Side-chain replacements in a minibinder against a bacterial MOSC domain

The starting design was a 65-residue minibinder, modelled with its first helix, the following loop and its first strand against a bacterial MOSC domain-containing protein.

Target sequence: MIRHIFIAPLKDAPAKSVEHVEALEEQGLEGDRYAEARNRKTPDCQVTFIELEEIAAFTAQTGLAMAPESPRRNIVTEGVRLNPLVGKRFRIGEALLEGLELCEPCGKFMRNTHREALKFFVHRGGLRARIVTGGQLRVGDKILAADE

Starting binder: GEITLDELFEILIELAEVFDFRISVEPDEGDPDRVIVRIFFGDDIDDEEREEFKRRFIEEIRARR

Backbone model:
């Protein structure tokens, strides 16, 4: 299910926690940097996900704190495995999404958190997805497999 | 020759203090005990920065011989 929704209006703006957001078909989340700054020629992600369990596992293994907003993913999930969703469609409420690729760690993620994050979050950094059909996303919504 | 995955990440951590890049790690299709690490740069890095990254990367490998 969705545990947190984070949006940021600009690349370096602080992430804001919201209880719900409109997923805009083929664009991103309303009010988020990916939806506001995109045109069709920019090959960028529309929405990003990370498992709360992976964030918790980082702290359990390293002893270092990491807040849910720190990875700067849009959707923090609980109780769902994201990696198998690459190439798959899934529903959240009325929205239909498709997993595109894993969100692998980057230097900026490491610099903004901990040096240990660069290695730890390999294949644990979450999922990049596209919004096939728009709809409202809400904290507490379930993430349900759809079709191939 | 070869470096360990731990040594590689030591290098990448040092370089990530200065350069912006993403990392992808995938299994080597021909050897299950090895991985392929790919490094991707963003649109805001130019050819001179890429060459500096390569130069620094080689220096870090040689320092661990």
């Amino acid at each position: 299910m969705i545990r947190h929704i984070f949006i940021a209006p600009l690349k370096d703006a602080p992430a804001k926690s919201v209880e719900h957001v409109e997923a805009l078909e083929e664009q991103g989340l309303e009010g988020d940097r990916y939806a506001e700054a995109r045109n069709r020629k920019t090959p960028d992600c529309q929405v990003t996900f990370i498992e709360l369990e992976e964030i918790a596992a980082f702290t359990a293994q390293t002893g270092l704190a990491m807040a849910p907003e720190s990875p700067r993913r849009n959707i923090v999930t609980e109780g769902v495995r994201l990696n198998p969703l690459v190439g798959k469609r899934f529903r959240i409420g009325e929205a239909l999404l498709e997993g595109l690729e894993l969100c692998e760690p980057c230097g900026k993620f490491m610099r903004n958190t901990h040096r240990e994050a660069l290695k730890f979050f390999v294949h644990r950094g979450g999922l990049r997805a596209r919004i096939v059909t728009g709809g409202q996303l809400r904290v507490g919504d379930k993430i349900l497999a759809a079709d191939e | 020759g070869e470096i360990t995955l731990d040594e590689l990440f030591e290098i990448l951590i040092e370089l990530a203090e200065v350069f912006d890049f993403r990392i992808s790690v995938e299994p080597d299709e021909g050897d299950p005990d090895r991985v392929i690490v790919r490094i991707f740069f963003g649109d805001d890095i130019d050819d001179e920065e890429r060459e500096e990254f390569k130069r620094r990367f080689i220096e870090e490998i040689r320092a661990r011989r």

The helix lay along the target's Met110, Arg115, Leu118 and Lys119, the loop met Gly107 and Arg111, and the strand ran past Pro105, Cys106, Val122 and His123. All residues numbered above 100 belong to the target. Nothing was measured, and every structure and binding effect was a computational prediction. Each design was compared with the parent sequence, the best obtained up to that point.

The first design combined F9D and L12S in the helix. Phe9 had rested on the target's Leu118, Lys119 and Val122, while Leu12 grazed Leu118. Predicted binding showed a large loss, and no reliable complex emerged. Two polar replacements probably stripped the helix of needed hydrophobic surface.

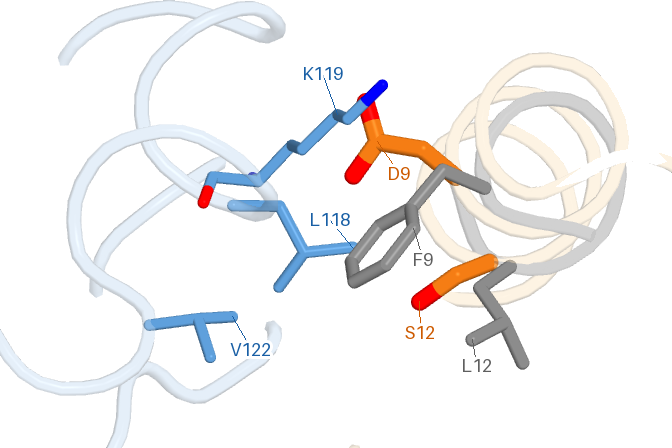
F9D and L12S overlaid on the parent pose near Leu118, Lys119 and Val122, with old side chains gray, new ones orange and target residues blue. The close-ups each come from a single predicted structure, whose polar contacts are dashed; the description keeps to bonds found in a majority of the models.

I13W and V25L came next. Ile13 had contacted Met110, Arg115 and Leu118, and Val25 had touched Val122 while its backbone hydrogen-bonded to His123. With these replacements, predicted binding went down and the binder's position became uncertain. Either larger side chain may have crowded the interface.

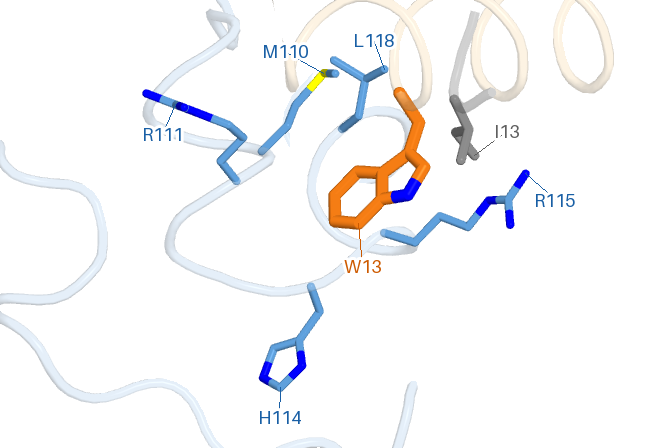
I13W beside the target's Met110, Arg115 and Leu118.

A16Q and F19Y altered two residues whose backbones hydrogen-bonded to the target's Arg111, with Ala16 also lying against Met110. The pair was predicted to weaken binding greatly, and no dependable pose was found. Glutamine may have needed more room than the close approach to Met110 allowed.

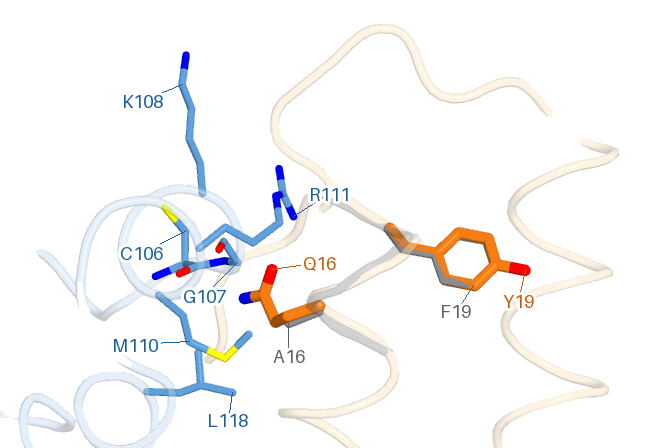
A16Q and F19Y overlaid on the parent pose near Gly107, Met110 and Arg111.

A16V revisited that alanine, together with I23H. Ile23 had leaned on Leu118 and paired its backbone with Pro105. Against the parent sequence, this was predicted to be a poorer binder, with no settled placement. Valine's branching or histidine's polar ring could have spoiled the fit.

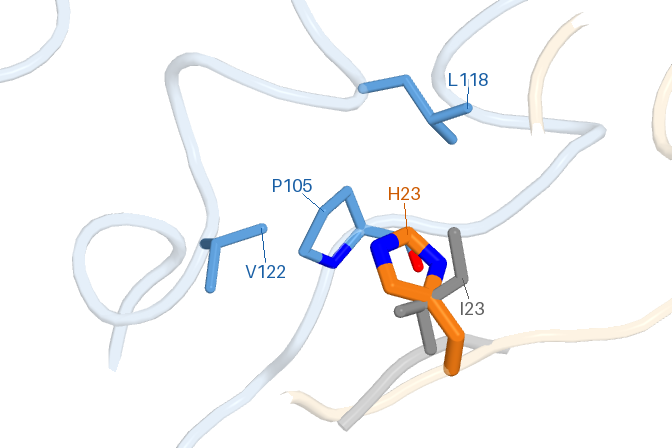
I23H among the target's Pro105, Leu118 and Val122.

F21P and R22S changed the junction of loop and strand, where Phe21 made a backbone hydrogen bond with Gly107 and Arg22 lay against Cys106. The prediction was for better binding, and this became the parent sequence. Pro21 kept the backbone bond, while Ser22 only brushed Glu104, Pro105 and Cys106. The binder's Asp20 gained packing and a hydrogen bond with Lys108, and Ser24 reached Glu104. A stiffer loop or a smaller side chain may have allowed closer seating.

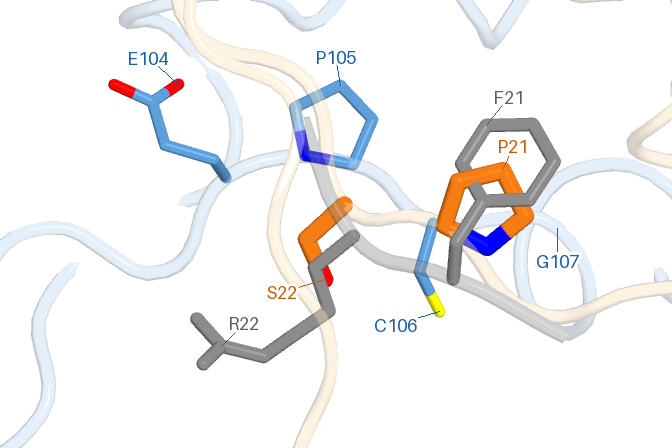
F21P and R22S beside the target's Glu104, Pro105, Cys106 and Gly107.

A16K and F19N returned to the residues bonded to Arg111. Computed binding was greatly weakened relative to the new parent, and the complex could not be placed reliably. Lysine would have brought bulk and positive charge to an already basic surface, while asparagine removed an aromatic ring that may have supported the loop.

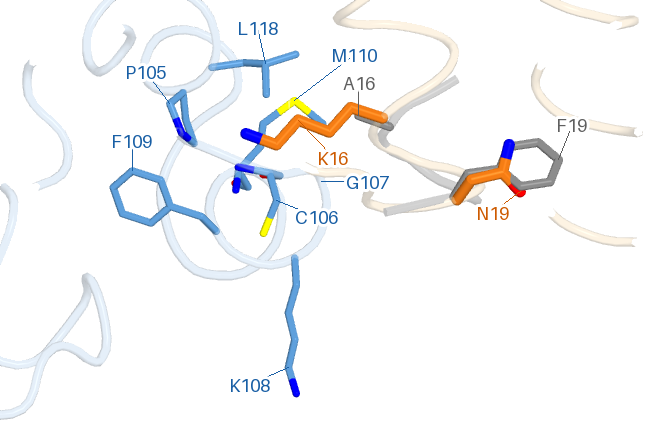
A16K and F19N overlaid on the parent pose near Gly107, Lys108 and Met110.

D20W and P21Y replaced the aspartate that engaged Lys108 and formed a salt bridge with Arg111, and the proline bonded to Gly107. The predicted result was a large loss, without a trustworthy pose. Tryptophan could not reproduce aspartate's polar contacts, and tyrosine gave up proline's restraint on the loop.

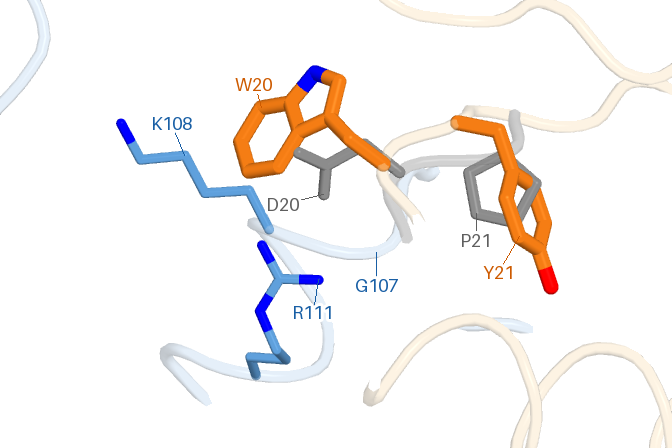
D20W and P21Y beside the target's Gly107, Lys108 and Arg111.

A16T was paired with S22N, changing the alanine against Met110 and the serine lightly touching Cys106 and its neighbours. Predicted binding fell steeply, and no clear docking remained. Every replacement of Ala16 had added bulk and fared badly, suggesting a tight space, although none was made alone.

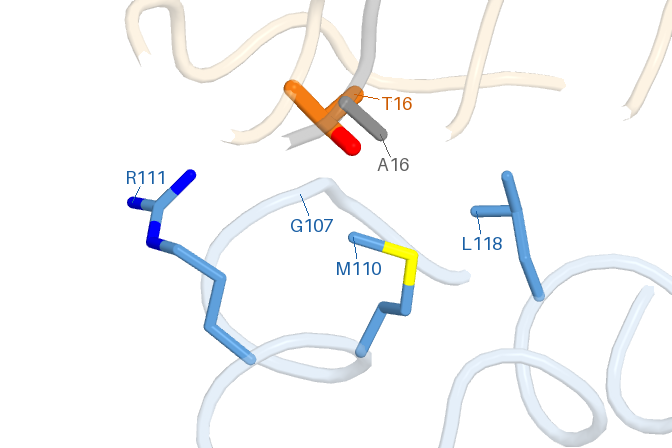
A16T near the target's Gly107, Met110, Arg111 and Leu118.

F9I and V25Q changed the phenylalanine spanning Leu118, Lys119 and Val122, and the valine against Val122. They were predicted to weaken binding. Gln25 preserved valine's contacts, but Ile9 reached only Lys119, and Ile13 lost Leu118. A new salt bridge from the binder's Glu10 to Arg115 apparently did not compensate for the thinner hydrophobic packing.

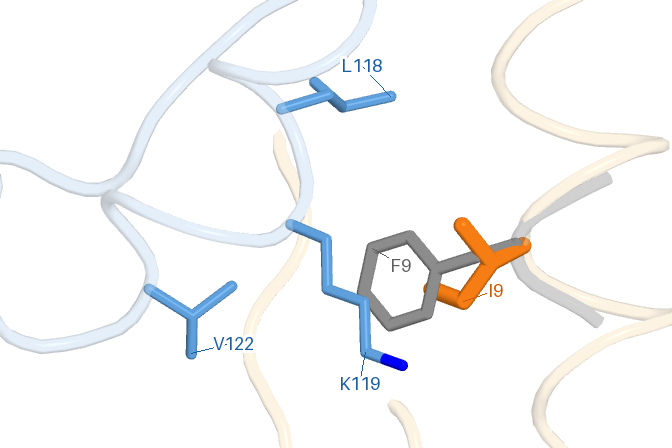
F9I beside the target's Leu118, Lys119 and Val122.

L12F and D20K replaced the leucine grazing Leu118 and the aspartate engaging Lys108 and Arg111. The variant was predicted to be a far poorer binder than its parent, and its placement was unresolved. Charge reversal beside two basic target residues was a plausible cause, though the larger Phe12 may have contributed.

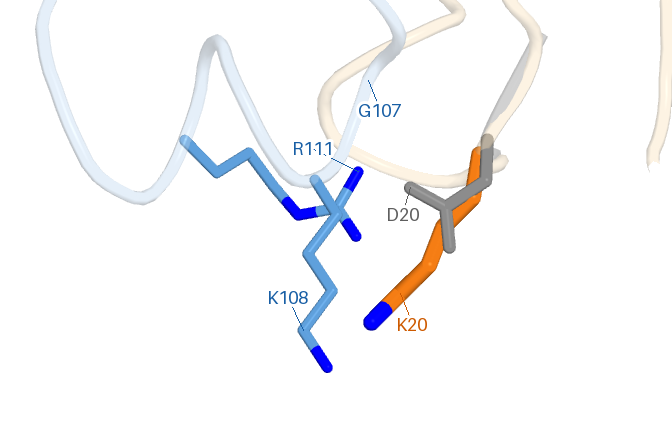
D20K overlaid on the parent pose near Gly107, Lys108 and Arg111.

L5F and F40Y involved the leucine just reaching Lys119 and a second-strand phenylalanine resting on Glu104. Binding was predicted to be worse. Phe5 made fuller contact with Lys119, whereas Tyr40 kept little contact with Glu104. That exchange may have been unfavorable, but the contacts gave no firm explanation.

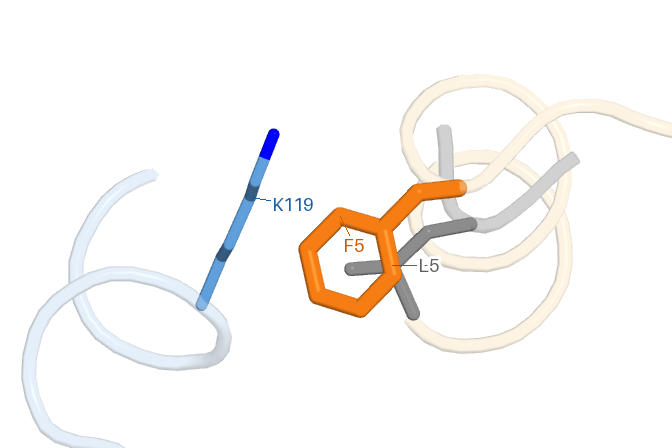
L5F beside the target's Lys119.

F9P and E17Y altered Phe9, on its patch around Leu118, and Glu17, which touched Met110 and formed a salt bridge with Arg115. Computed binding was much weakened, with no convincing complex. Proline probably distorted the helix as well as removing the ring, and tyrosine forfeited a complementary charge.

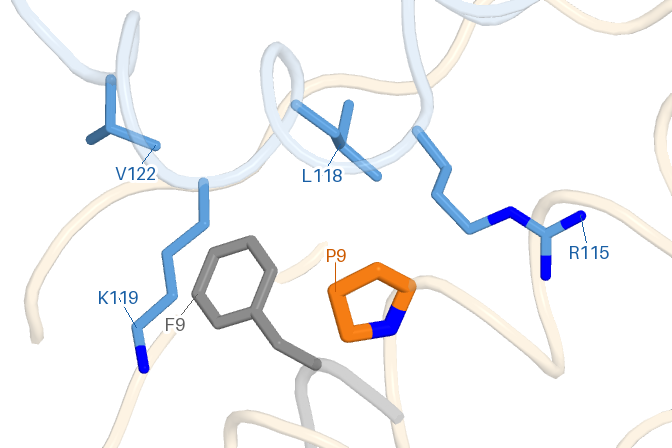
F9P near the target's Arg115, Leu118, Lys119 and Val122.

F9E and I23W changed two residues that shared the target's Leu118. Predicted binding again showed a large loss, and the pose was indeterminate. Glutamate put a charge on a largely nonpolar patch, and tryptophan may have been too large to let the strand pair with Pro105.

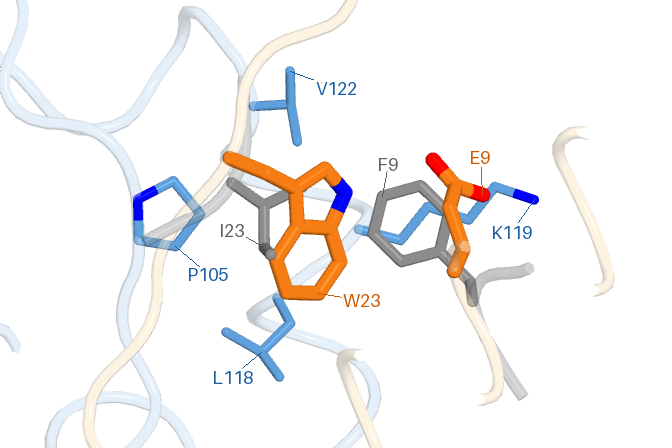
F9E and I23W near the target's Pro105, Leu118, Lys119 and Val122.

D20N and I23V replaced the aspartate at Lys108 and Arg111 and the isoleucine at Pro105 and Leu118. Predicted binding went up, and both were carried forward. Val23 retained isoleucine's contacts. Asn20 lacked the salt bridge but lay against Cys106 and Lys108, hydrogen-bonding to the backbones of Gly107 and Lys108. A snugger fit to the target's main chain may explain the gain, with neither replacement credited alone.

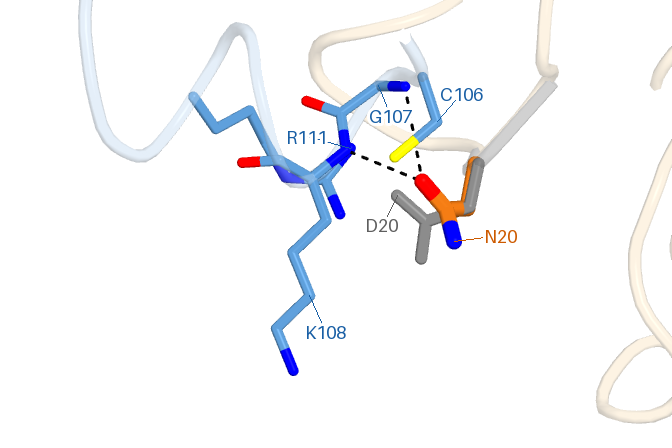
D20N beside the target's Cys106, Gly107, Lys108 and Arg111.

F9I was then combined with N20D, changing the ring against Leu118, Lys119 and Val122 and the asparagine beside Cys106, Gly107 and Lys108. The pair was predicted to weaken binding greatly. Asp20 kept asparagine's contacts, but Ile9 shifted to Met110, Arg115 and Leu118. The binder's Leu12, Ile13 and Ala16 found new partners, while Ile13 left Arg115 and Leu118 and Asp6 lost its salt bridge to Lys119. The helix seemed to have slipped, perhaps for want of the ring.

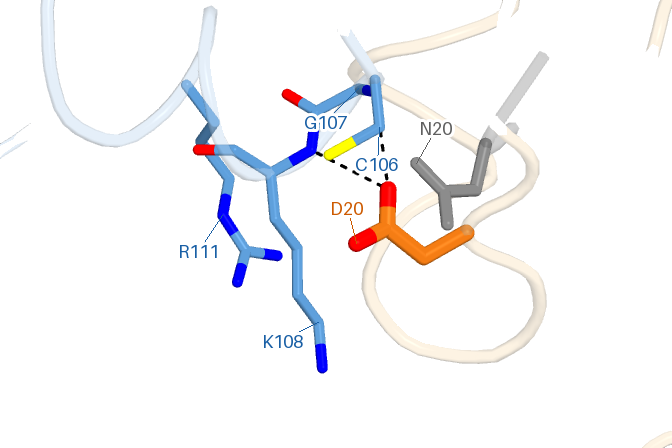
N20D beside the target's Cys106, Gly107, Lys108 and Arg111.

I45M and R65Q changed a loop residue and the binder's C-terminal residue, neither in sustained contact with the target. The variant was predicted to be a better binder and became the parent sequence. The new side chains made no lasting contact either, so the interface did not explain the gain.

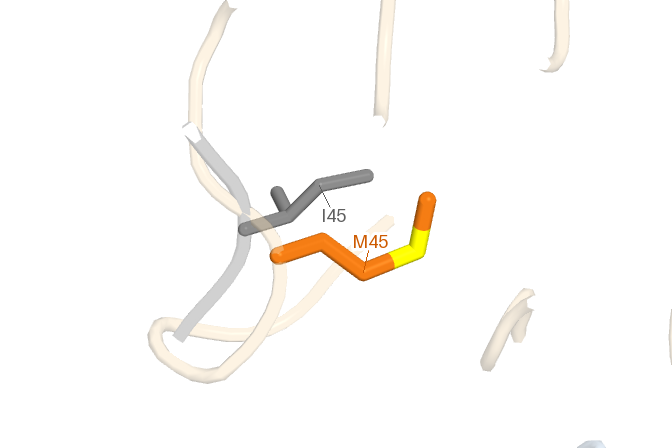
I45M, with no target residue close enough to be shown.

V25A and E49D replaced the valine at Val122 and His123 and a second-helix glutamate without steady target contact. The prediction was essentially no difference, and the parent was retained. Ala25 only skimmed those target residues, and Asp49 stayed uninvolved. Phe9 regained contact with Val122, absent in this parent, perhaps offsetting the smaller side chain.

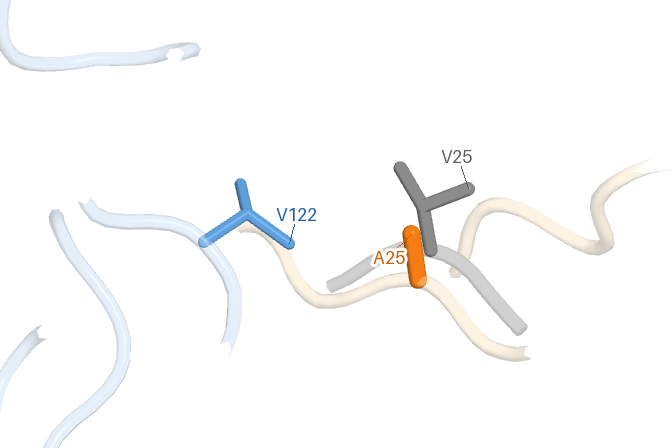
V25A beside the target's Val122.

F19M and V23E changed the phenylalanine whose backbone bonded to Arg111 and the valine at Pro105 and Leu118. Computed binding was greatly weakened, and no credible pose resulted. Placing a carboxylate against Leu118 was probably costly, although loss of the loop's ring may also have mattered.

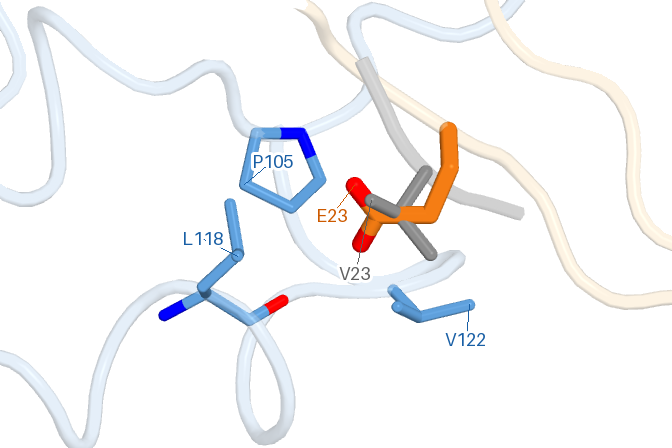
V23E among the target's Pro105, Leu118 and Val122.

The best design carried D20N, F21P, R22S, I23V, I45M and R65Q. It had a confidently modelled interface and was predicted to bind far better than the starting design.

Final binder: GEITLDELFEILIELAEVFNPSVSVEPDEGDPDRVIVRIFFGDDMDDEEREEFKRRFIEEIRARQ

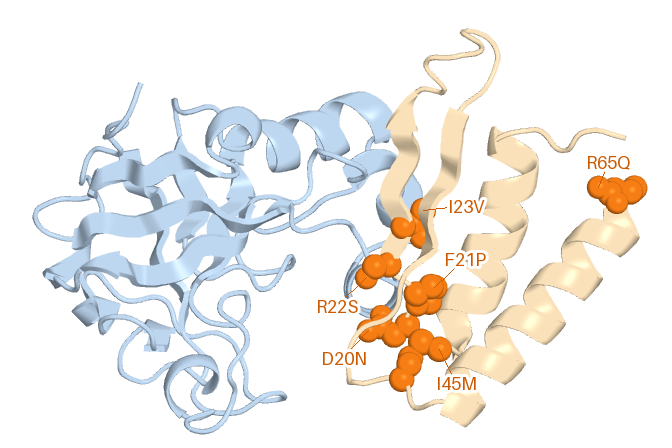
The final complex, with the target pale blue, the binder pale orange and side chains that differ from the start as orange spheres.

Because replacements came in pairs, preferences at single positions remained inferences. On the binder's helix, the predictions favored phenylalanine at 9 and isoleucine at 13 over the target's Leu118, alanine at 16 against Met110, and an acidic residue at 6 facing Lys119. In the loop they favored keeping Phe19, with asparagine at 20 and proline at 21 meeting the target's backbone around Gly107. The strand did best with serine at 22 and a compact aliphatic residue at 23, paired with Pro105 and touching Leu118, while 25 appeared to tolerate alanine. The predictions argued against charge or proline at 9, added bulk at 13 or 16, lysine or tryptophan at 20, and aromatic or charged side chains at 23.